User: The target is a DUF3261 domain-containing protein from Nannocystis.

Target sequence: MNSRAWSIGHVVAAMLLGACAKGQEAETAPPRELRDADYPGALATTLTGPDFMARQRLRGTARGREIGGEVVLQKQGDALTLVGLTPFATKAFVARQQGAEVKVQVFAPEGKLPFPPRFMLLDVNRVQFLGLPGAPLADGTHRGEVGEETVTEVWQGGALLERRFERKDGAPAGAIVVTYEGGMKDGALPPRLKLVNGWFGYEIAVETLQWQPL

Starting minibinder: SEFIDGNIIQLLLELQFESLGPKAVKKLKNSDARKEIKKAVKKDPGLRKFLKNFGFSDKQIDDFLKSPD

Folding the sequences together gives this model.
């Protein structure tokens, strides 16, 4: 019986509380981590929008517990690199996405990182790369499908205000909703956005602290 | 703090170097990586400009260059 290991929010919080060490490289099916199938979702094989390097602060809650930390996110062409940071800004993990392939290097001691960094990449893909085709879309609400999910987007003035994901088969039940403060235009991350994960009951506010086009 | 700033600077530049391919990745060891990155920043004004555009001051960059390997 396991309740805490299944929460995506608990996985993020454990990363922030975990220790740092020289890493080990974990592949797509690491033996002692949560399984990739526990969090369904697509990985974009083509990453549209500008290339960038960003440092972001995450703050949120999962089942009444505060969670948070910092990451560095790099997009370069169709490659995406997500680095989880310790409180000392050393590497806790590096997750790299190229096409639909993910490679993970873990620097925290074995067993101290109780989440697959792939789950964070799935959230990054939903926030930024798994949108409806033909952006920018006309003002109003648009609905379509991306992979096995129904995607609903709210657009105004050439900017994306909200993106919602629901499983076509209803499993997990509920929605993942992303709201973009001031809107996301031309694929550029707004200063603040929020992801509410109704599948696993967590929410994360994302603040982009530093950002540079590449 | 100076240690946190320096660790961020090193990470950002490691990511820039790693985009050059697998050989660059192999050359970036913890102790070797910091020394090589400091040398690159001293040689290439474009790397200092990259860091300044990202939001670091000249003082923060100089403090990184002076820090221990």
């Amino acid at each position: 019986m396991n309740s805490r290991a299944w929460s995506i929010g608990h996985v993020v919080a454990a990363m922030l509380l975990g220790a740092c060490a020289k890493g080990q490289e974990a592949e797509t099916a690491p033996p002692r981590e949560l399984r990739d199938a526990d969090y369904p979702g697509a990985l974009a094989t083509t990453l549209t929008g500008p290339d960038f390097m960003a440092r972001q602060r995450l703050r949120g809650t999962a089942r009444g517990r505060e969670i948070g930390g910092e990451v560095v996110l790099q997009k370069q062409g169709d490659a995406l690199t997500l680095v989880g940071l310790t409180p000392f800004a050393t590497k806790a993990f590096v997750a790299r996405q190229q096409g639909a392939e993910v490679k993970v290097q873990v620097f925290a001691p074995e067993g101290k990182l109780p989440f697959p960094p792939r789950f964070m990449l799935l959230d990054v893909n939903r926030v930024q790369f798994l949108g409806l085709p033909g952006a920018p879309l006309a003002d109003g609400t648009h609905r379509g499908e991306v992979g096995e999910e129904t995607v609903t987007e709210v657009w105004q003035g050439g900017a994306l205000l909200e993106r919602r994901f629901e499983r076509k088969d209803g499993a997990p039940a509920g929605a993942i909703v992303v709201t973009y403060e001031g809107g996301m235009k031309d694929g550029a991350l707004p200063p603040r956005l929020k992801l509410v994960n109704g599948w696993f009951g967590y929410e994360i506010a994302v603040e982009t602290l530093q950002w540079q086009p590449l | 703090s100076e240690f946190i700033d320096g660790n961020i600077i090193q990470l950002l530049l490691e990511l820039q170097f790693e985009s050059l391919g697998p050989k660059a990745v192999k050359k970036l060891k913890n102790s070797d990586a910091r020394k090589e990155i400091k040398k690159a920043v001293k040689k290439d004004p474009g790397l200092r400009k990259f860091l300044k555009n990202f939001g670091f001051s000249d003082k923060q960059i100089d403090d990184f260059l002076k820090s221990p390997d």

Advisor: All structures and binding effects discussed here are computed predictions, not measurements.

User: One mutant of the binder has serine in place of Ile4 and glutamate in place of Asn7, both in helix 1. Ile4 rests on target Phe88, while Asn7 hydrogen-bonds to that residue's backbone and touches target Ala89. Does the pair compromise recognition?

Advisor: Yes, predicted recognition is severely compromised. No reliable binding arrangement emerges. Losing a hydrophobic contact, a hydrogen bond or both could explain it.

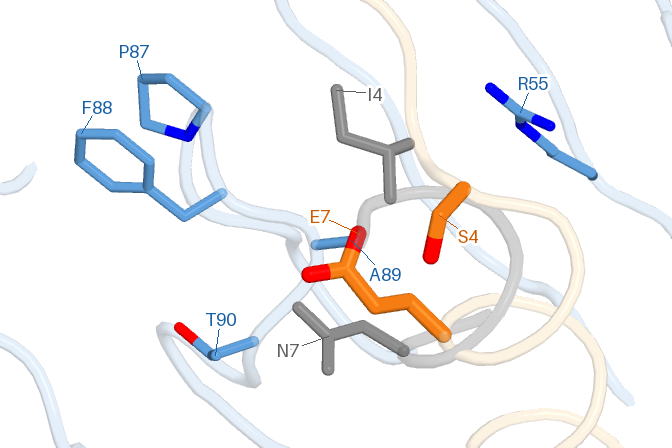
Serine in place of Ile4 and glutamate in place of Asn7 near target Phe88 and Ala89, with old side chains gray, new ones orange and target residues blue. The close-ups each come from a single predicted structure, whose polar contacts are dashed; only those that persist from model to model count as bonds in the text.

User: Binder Glu18, in helix 1, forms a salt bridge with target Arg96. Is threonine in its place deleterious?

Advisor: Yes, it is predicted to be highly deleterious. The binder has no dependable placement, probably because threonine is uncharged and too short to replace the bridge.

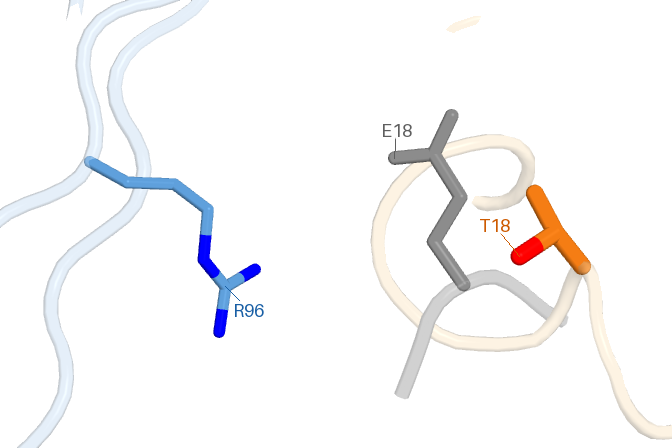
Threonine in place of Glu18, with target Arg96.

User: In helix 1, Leu11 contacts target Val72, Val83 and Lys91, and Ser19 grazes target Gln76. How would you categorise isoleucine in place of Leu11 with lysine in place of Ser19?

Advisor: Affinity-enhancing, by prediction, so this mutant becomes the baseline. Ile11 retains target Val83 and Lys91 but leaves Val72, and Lys19 lies against target Gln76. Lysine's reach or isoleucine's shape may help, though neither is tested alone.

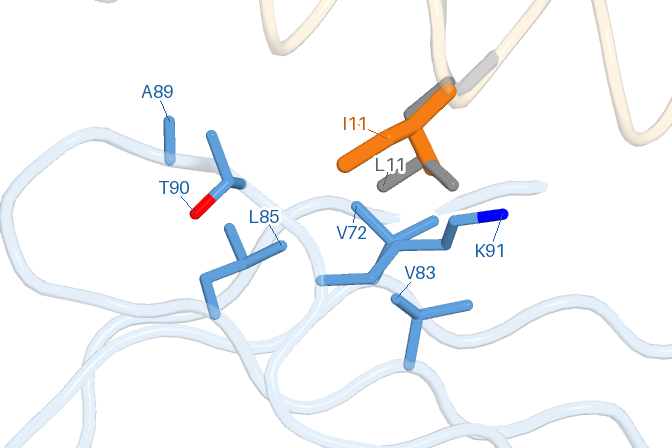
Isoleucine in place of Leu11, with target Val72, Val83 and Lys91.

User: Phe50, in helix 4, touches target Met53 and Gln212, with a backbone hydrogen bond to the latter. Phe56, in a binder loop, brushes target Gln210. True or false: arginine in place of Phe50 with valine in place of Phe56 weakens binding.

Advisor: True, predicted binding is much weaker, and the complex is too uncertain to assign contacts. A charge beside nonpolar target Met53 may be costly, as may shrinking the loop residue.

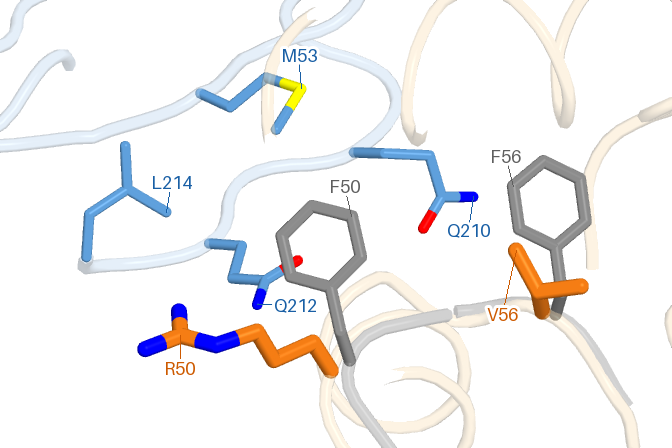
Arginine in place of Phe50 and valine in place of Phe56, with target Met53, Gln210 and Gln212.

User: Binder Asn7 bonds to the backbone of target Phe88, and Asn53, in helix 4, touches target Gln212. Where does glutamate in place of Asn7 with aspartate in place of Asn53 stand?

Advisor: Far behind the baseline in predicted binding. Glu7 still touches target Ala89 and Asp53 still touches target Gln212, but the hydrogen bond disappears. Glutamate is longer and lacks asparagine's amide donor, a plausible cause, although either new charge could also hurt.

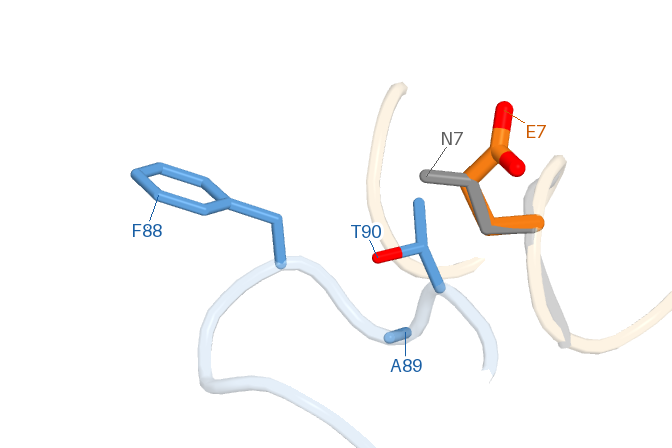
Glutamate in place of Asn7, with target Phe88, Ala89 and Thr90.

User: In helix 1, Ile8 sits against target Arg55 and Ala89, and Lys19 against target Gln76. Verdict on aspartate in place of Ile8 with leucine in place of Lys19?

Advisor: Strongly detrimental in the prediction, with no convincing docked arrangement. Burying a carboxylate where isoleucine fits is probably costly, even near arginine, and leucine may suit the polar glutamine poorly.

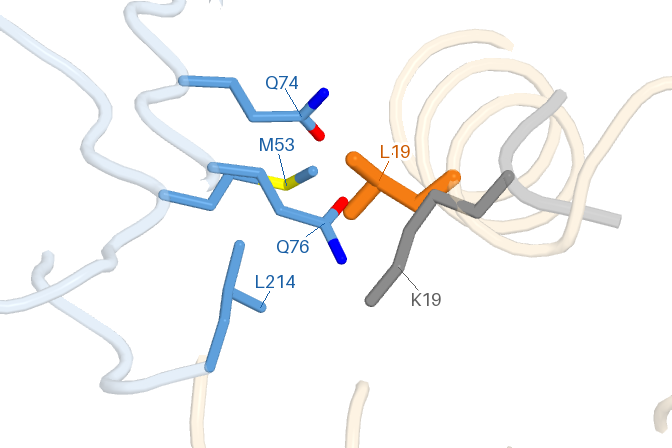
Leucine in place of Lys19, with target Gln74 and Gln76.

User: Does histidine in place of Phe50, the binder ring lying against target Met53 and Gln212, compromise recognition?

Advisor: Yes, predicted recognition falls sharply, and the binder's position becomes uncertain. Histidine is aromatic but smaller and more polar, which suggests that this site needs a hydrophobic ring.

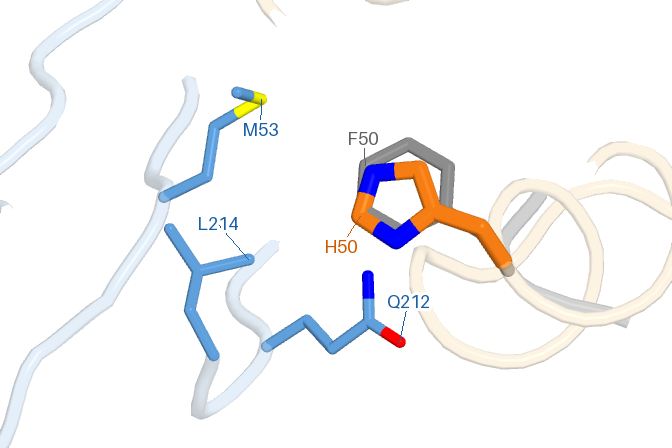
Histidine in place of Phe50, overlaid on the baseline's pose, with target Met53, Gln212 and Leu214.

User: Binder Ile4 contacts target Phe88 and Ala89 in the baseline. Is serine in place of Ile4 deleterious by itself?

Advisor: Yes, it is predicted to be deleterious. Ser4 only skims target Pro87, Phe88 and Ala89. A small polar side chain probably covers too little of this nonpolar loop.

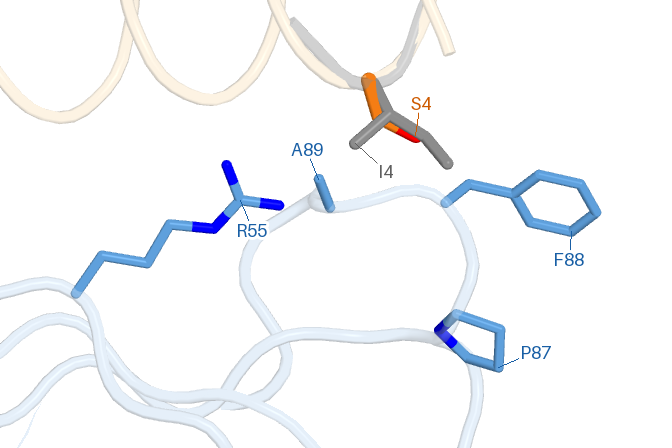
Serine in place of Ile4, with target Pro87, Phe88 and Ala89.

User: Leu12, in helix 1, touches target Met53 and Val72. Categorise valine in place of Leu12.

Advisor: It is predicted to be affinity-enhancing, and joins the baseline. Val12 keeps only target Met53, while binder Lys19 gains a hydrogen bond to target Gln76. The smaller side chain may let the helix settle better against the target's strands.

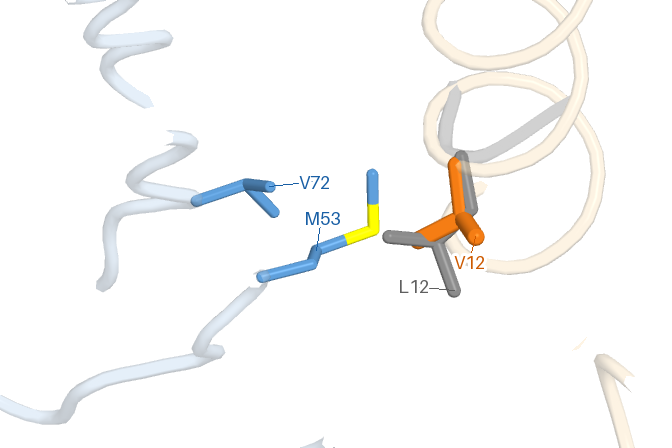
Valine in place of Leu12, with target Met53 and Val72.

User: Neither Phe17 in helix 1 nor Leu28 in helix 2 consistently touches the target. True or false: leucine in place of Phe17 with phenylalanine in place of Leu28 weakens binding.

Advisor: False; predicted binding barely shifts, and the baseline stays as it is. Binder Ile11 picks up target Val72, but neither new residue makes lasting target contact, which may be why these hydrophobic swaps are tolerated.

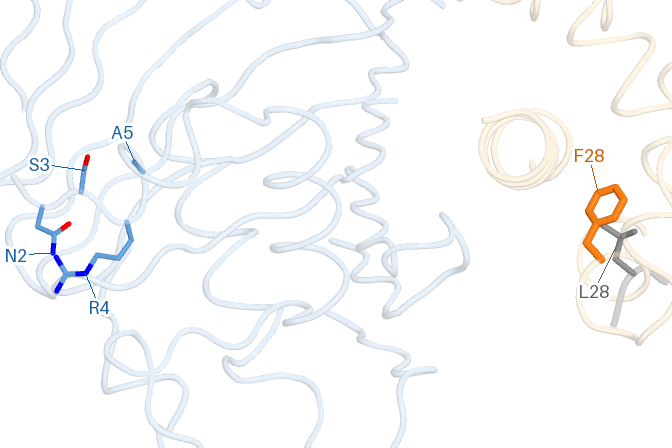
Phenylalanine in place of Leu28, with target Asn2, Ser3, Arg4 and Ala5.

User: Phe54, in helix 4, nestles among target Met53, Ala54, Arg55, Gln210 and Trp211, while binder Phe17 has no regular target partner. Where does tryptophan in place of Phe17 with asparagine in place of Phe54 stand?

Advisor: Far behind the baseline, as modelled. Asn54 trades the ring's broad packing for a hydrogen bond to target Gln212, and Trp17 stays off the interface. Binder Leu15 gains target Val83, while binder Ile4 loses target Ala89. The missing ring is the likelier cause, though tryptophan may contribute.

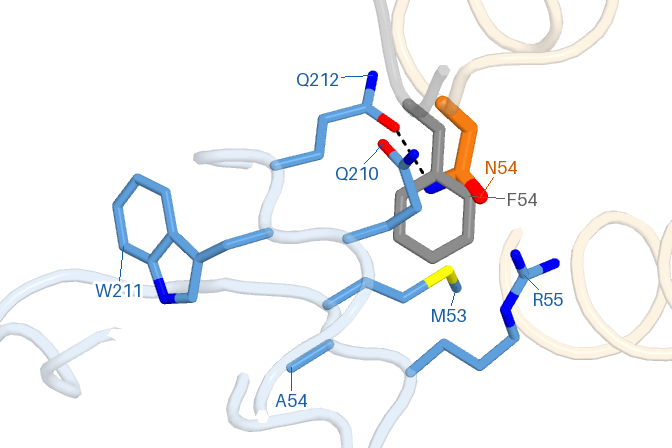
Asparagine in place of Phe54, with target Met53, Arg55, Trp211 and Gln212.

User: Glu14, in helix 1, forms a salt bridge with target Lys91, and Ala40, in helix 3, makes no stable target contact. Verdict on phenylalanine in place of Glu14 with glutamine in place of Ala40?

Advisor: Very detrimental to predicted binding, leaving no trustworthy model of the complex. Removing the charge pair probably matters most, but the glutamine could also disturb the binder's fold.

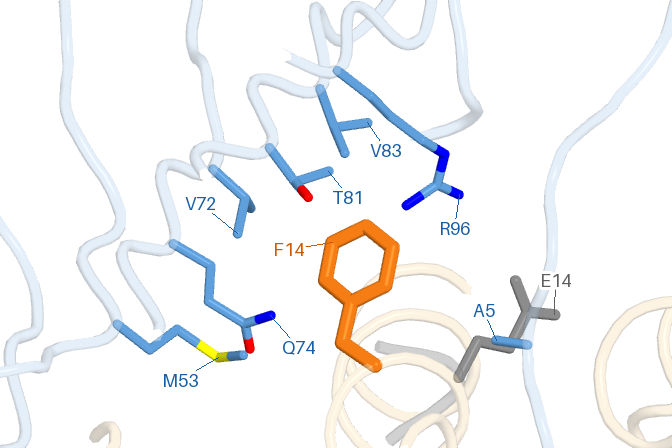
Phenylalanine in place of Glu14, overlaid on the baseline's pose, with target Thr81, Val83 and Arg96.

User: Phe3 and Phe17, both in helix 1, lack persistent target contacts. Does glutamate in place of Phe3 with leucine in place of Phe17 compromise recognition?

Advisor: No, predicted recognition improves, and both mutations enter the baseline. Neither new residue steadily engages the target. Binder Ile11 gains target Val72, and the backbone hydrogen bond to target Gln212 passes from binder Phe50 to Phe54. These shifts do not clearly explain the gain. Leu17 also appears in the neutral pair, which hints at a role for Glu3 without isolating it.

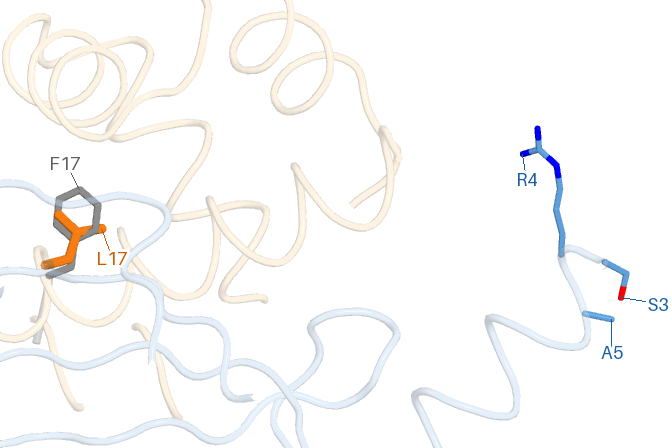
Leucine in place of Phe17, with target Ser3, Arg4 and Ala5.

User: Gln16, in helix 1, leans on target Met53. Is asparagine in place of Gln16 deleterious?

Advisor: Yes, it is computed to be deleterious. Asn16 leaves target Met53 and hydrogen-bonds to target Gln74, as does the backbone of binder Leu15. Binder Phe50 also regains its backbone bond. However, Leu15 swaps packing against target Met53 and Gln74 for Val83, and binder Ile11 loses target Val72. The shorter side chain seems to cost more in packing than the new bonds repay.

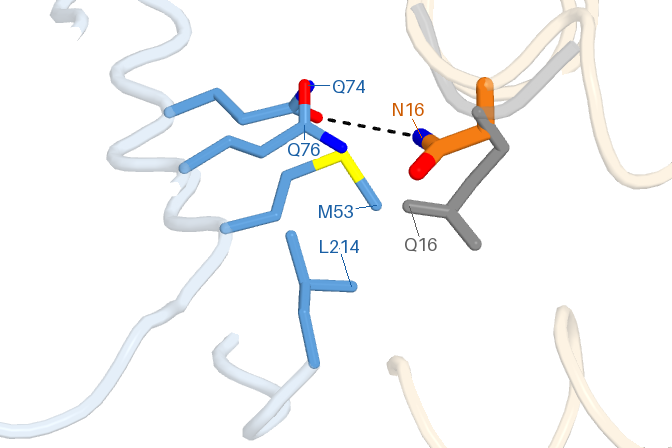
Asparagine in place of Gln16, with target Met53 and Gln74.

User: Binder Phe50 now contacts target Met53, Gln212 and Leu214. Categorise tyrosine in place of Phe50.

Advisor: Affinity-reducing, according to the prediction. Tyr50 keeps target Gln212 and Leu214 but loses Met53, while binder Leu15 gains target Thr81. The hydroxyl may displace the ring, consistent with the poor showing of the other polar replacements here.

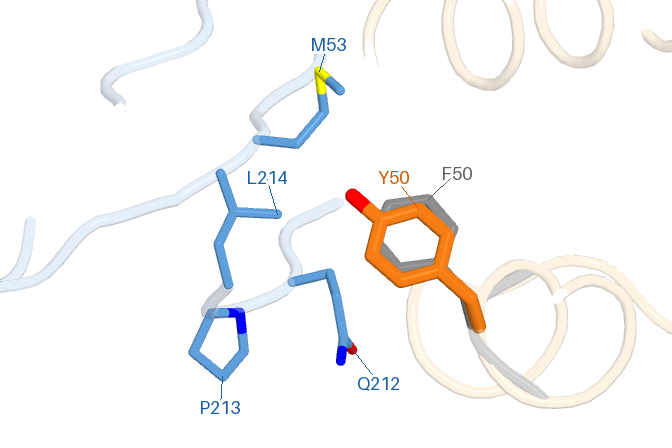
Tyrosine in place of Phe50, with target Met53, Gln212 and Leu214.

User: Which design ranks highest, and what does this target want from a binder?

Advisor: The best has glutamate in place of Phe3, isoleucine in place of Leu11, valine in place of Leu12, leucine in place of Phe17 and lysine in place of Ser19. It is predicted to bind far better than the start, with a confidently modelled interface.

Its sequence: SEEIDGNIIQIVLELQLEKLGPKAVKKLKNSDARKEIKKAVKKDPGLRKFLKNFGFSDKQIDDFLKSPD

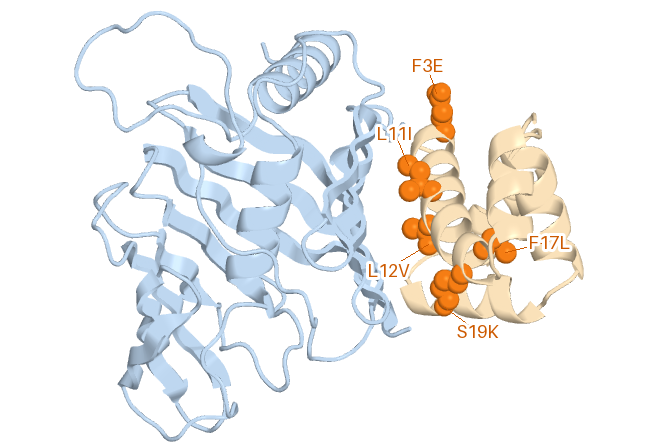
The whole final complex, with the target pale blue, the binder pale orange and side chains that differ from the start as orange spheres.

The predictions favor a hydrophobic face on binder helix 1: Ile4 and Ile8 at the target loop bearing Phe88 and Ala89, and Ile11, a compact Val12 and Leu15 over the target strands bearing Met53, Val72 and Val83. Around that face, they favor binder Asn7 bonding to the backbone of target Phe88, binder Glu14 and Glu18 pairing with target Lys91 and Arg96, and the long binder residues Gln16 and Lys19 reaching target Met53 and Gln76. On helix 4, they favor phenylalanines at positions 50 and 54, covering target Met53 and the stretch from Gln210 to Leu214.

They disfavor polar replacements at binder positions 4 and 50, losing the charge at 18 and shortening Gln16. Paired mutations also argue, less directly, against acids at binder positions 7 and 8, removing Glu14 and giving up the Phe54 ring for a hydrogen bond.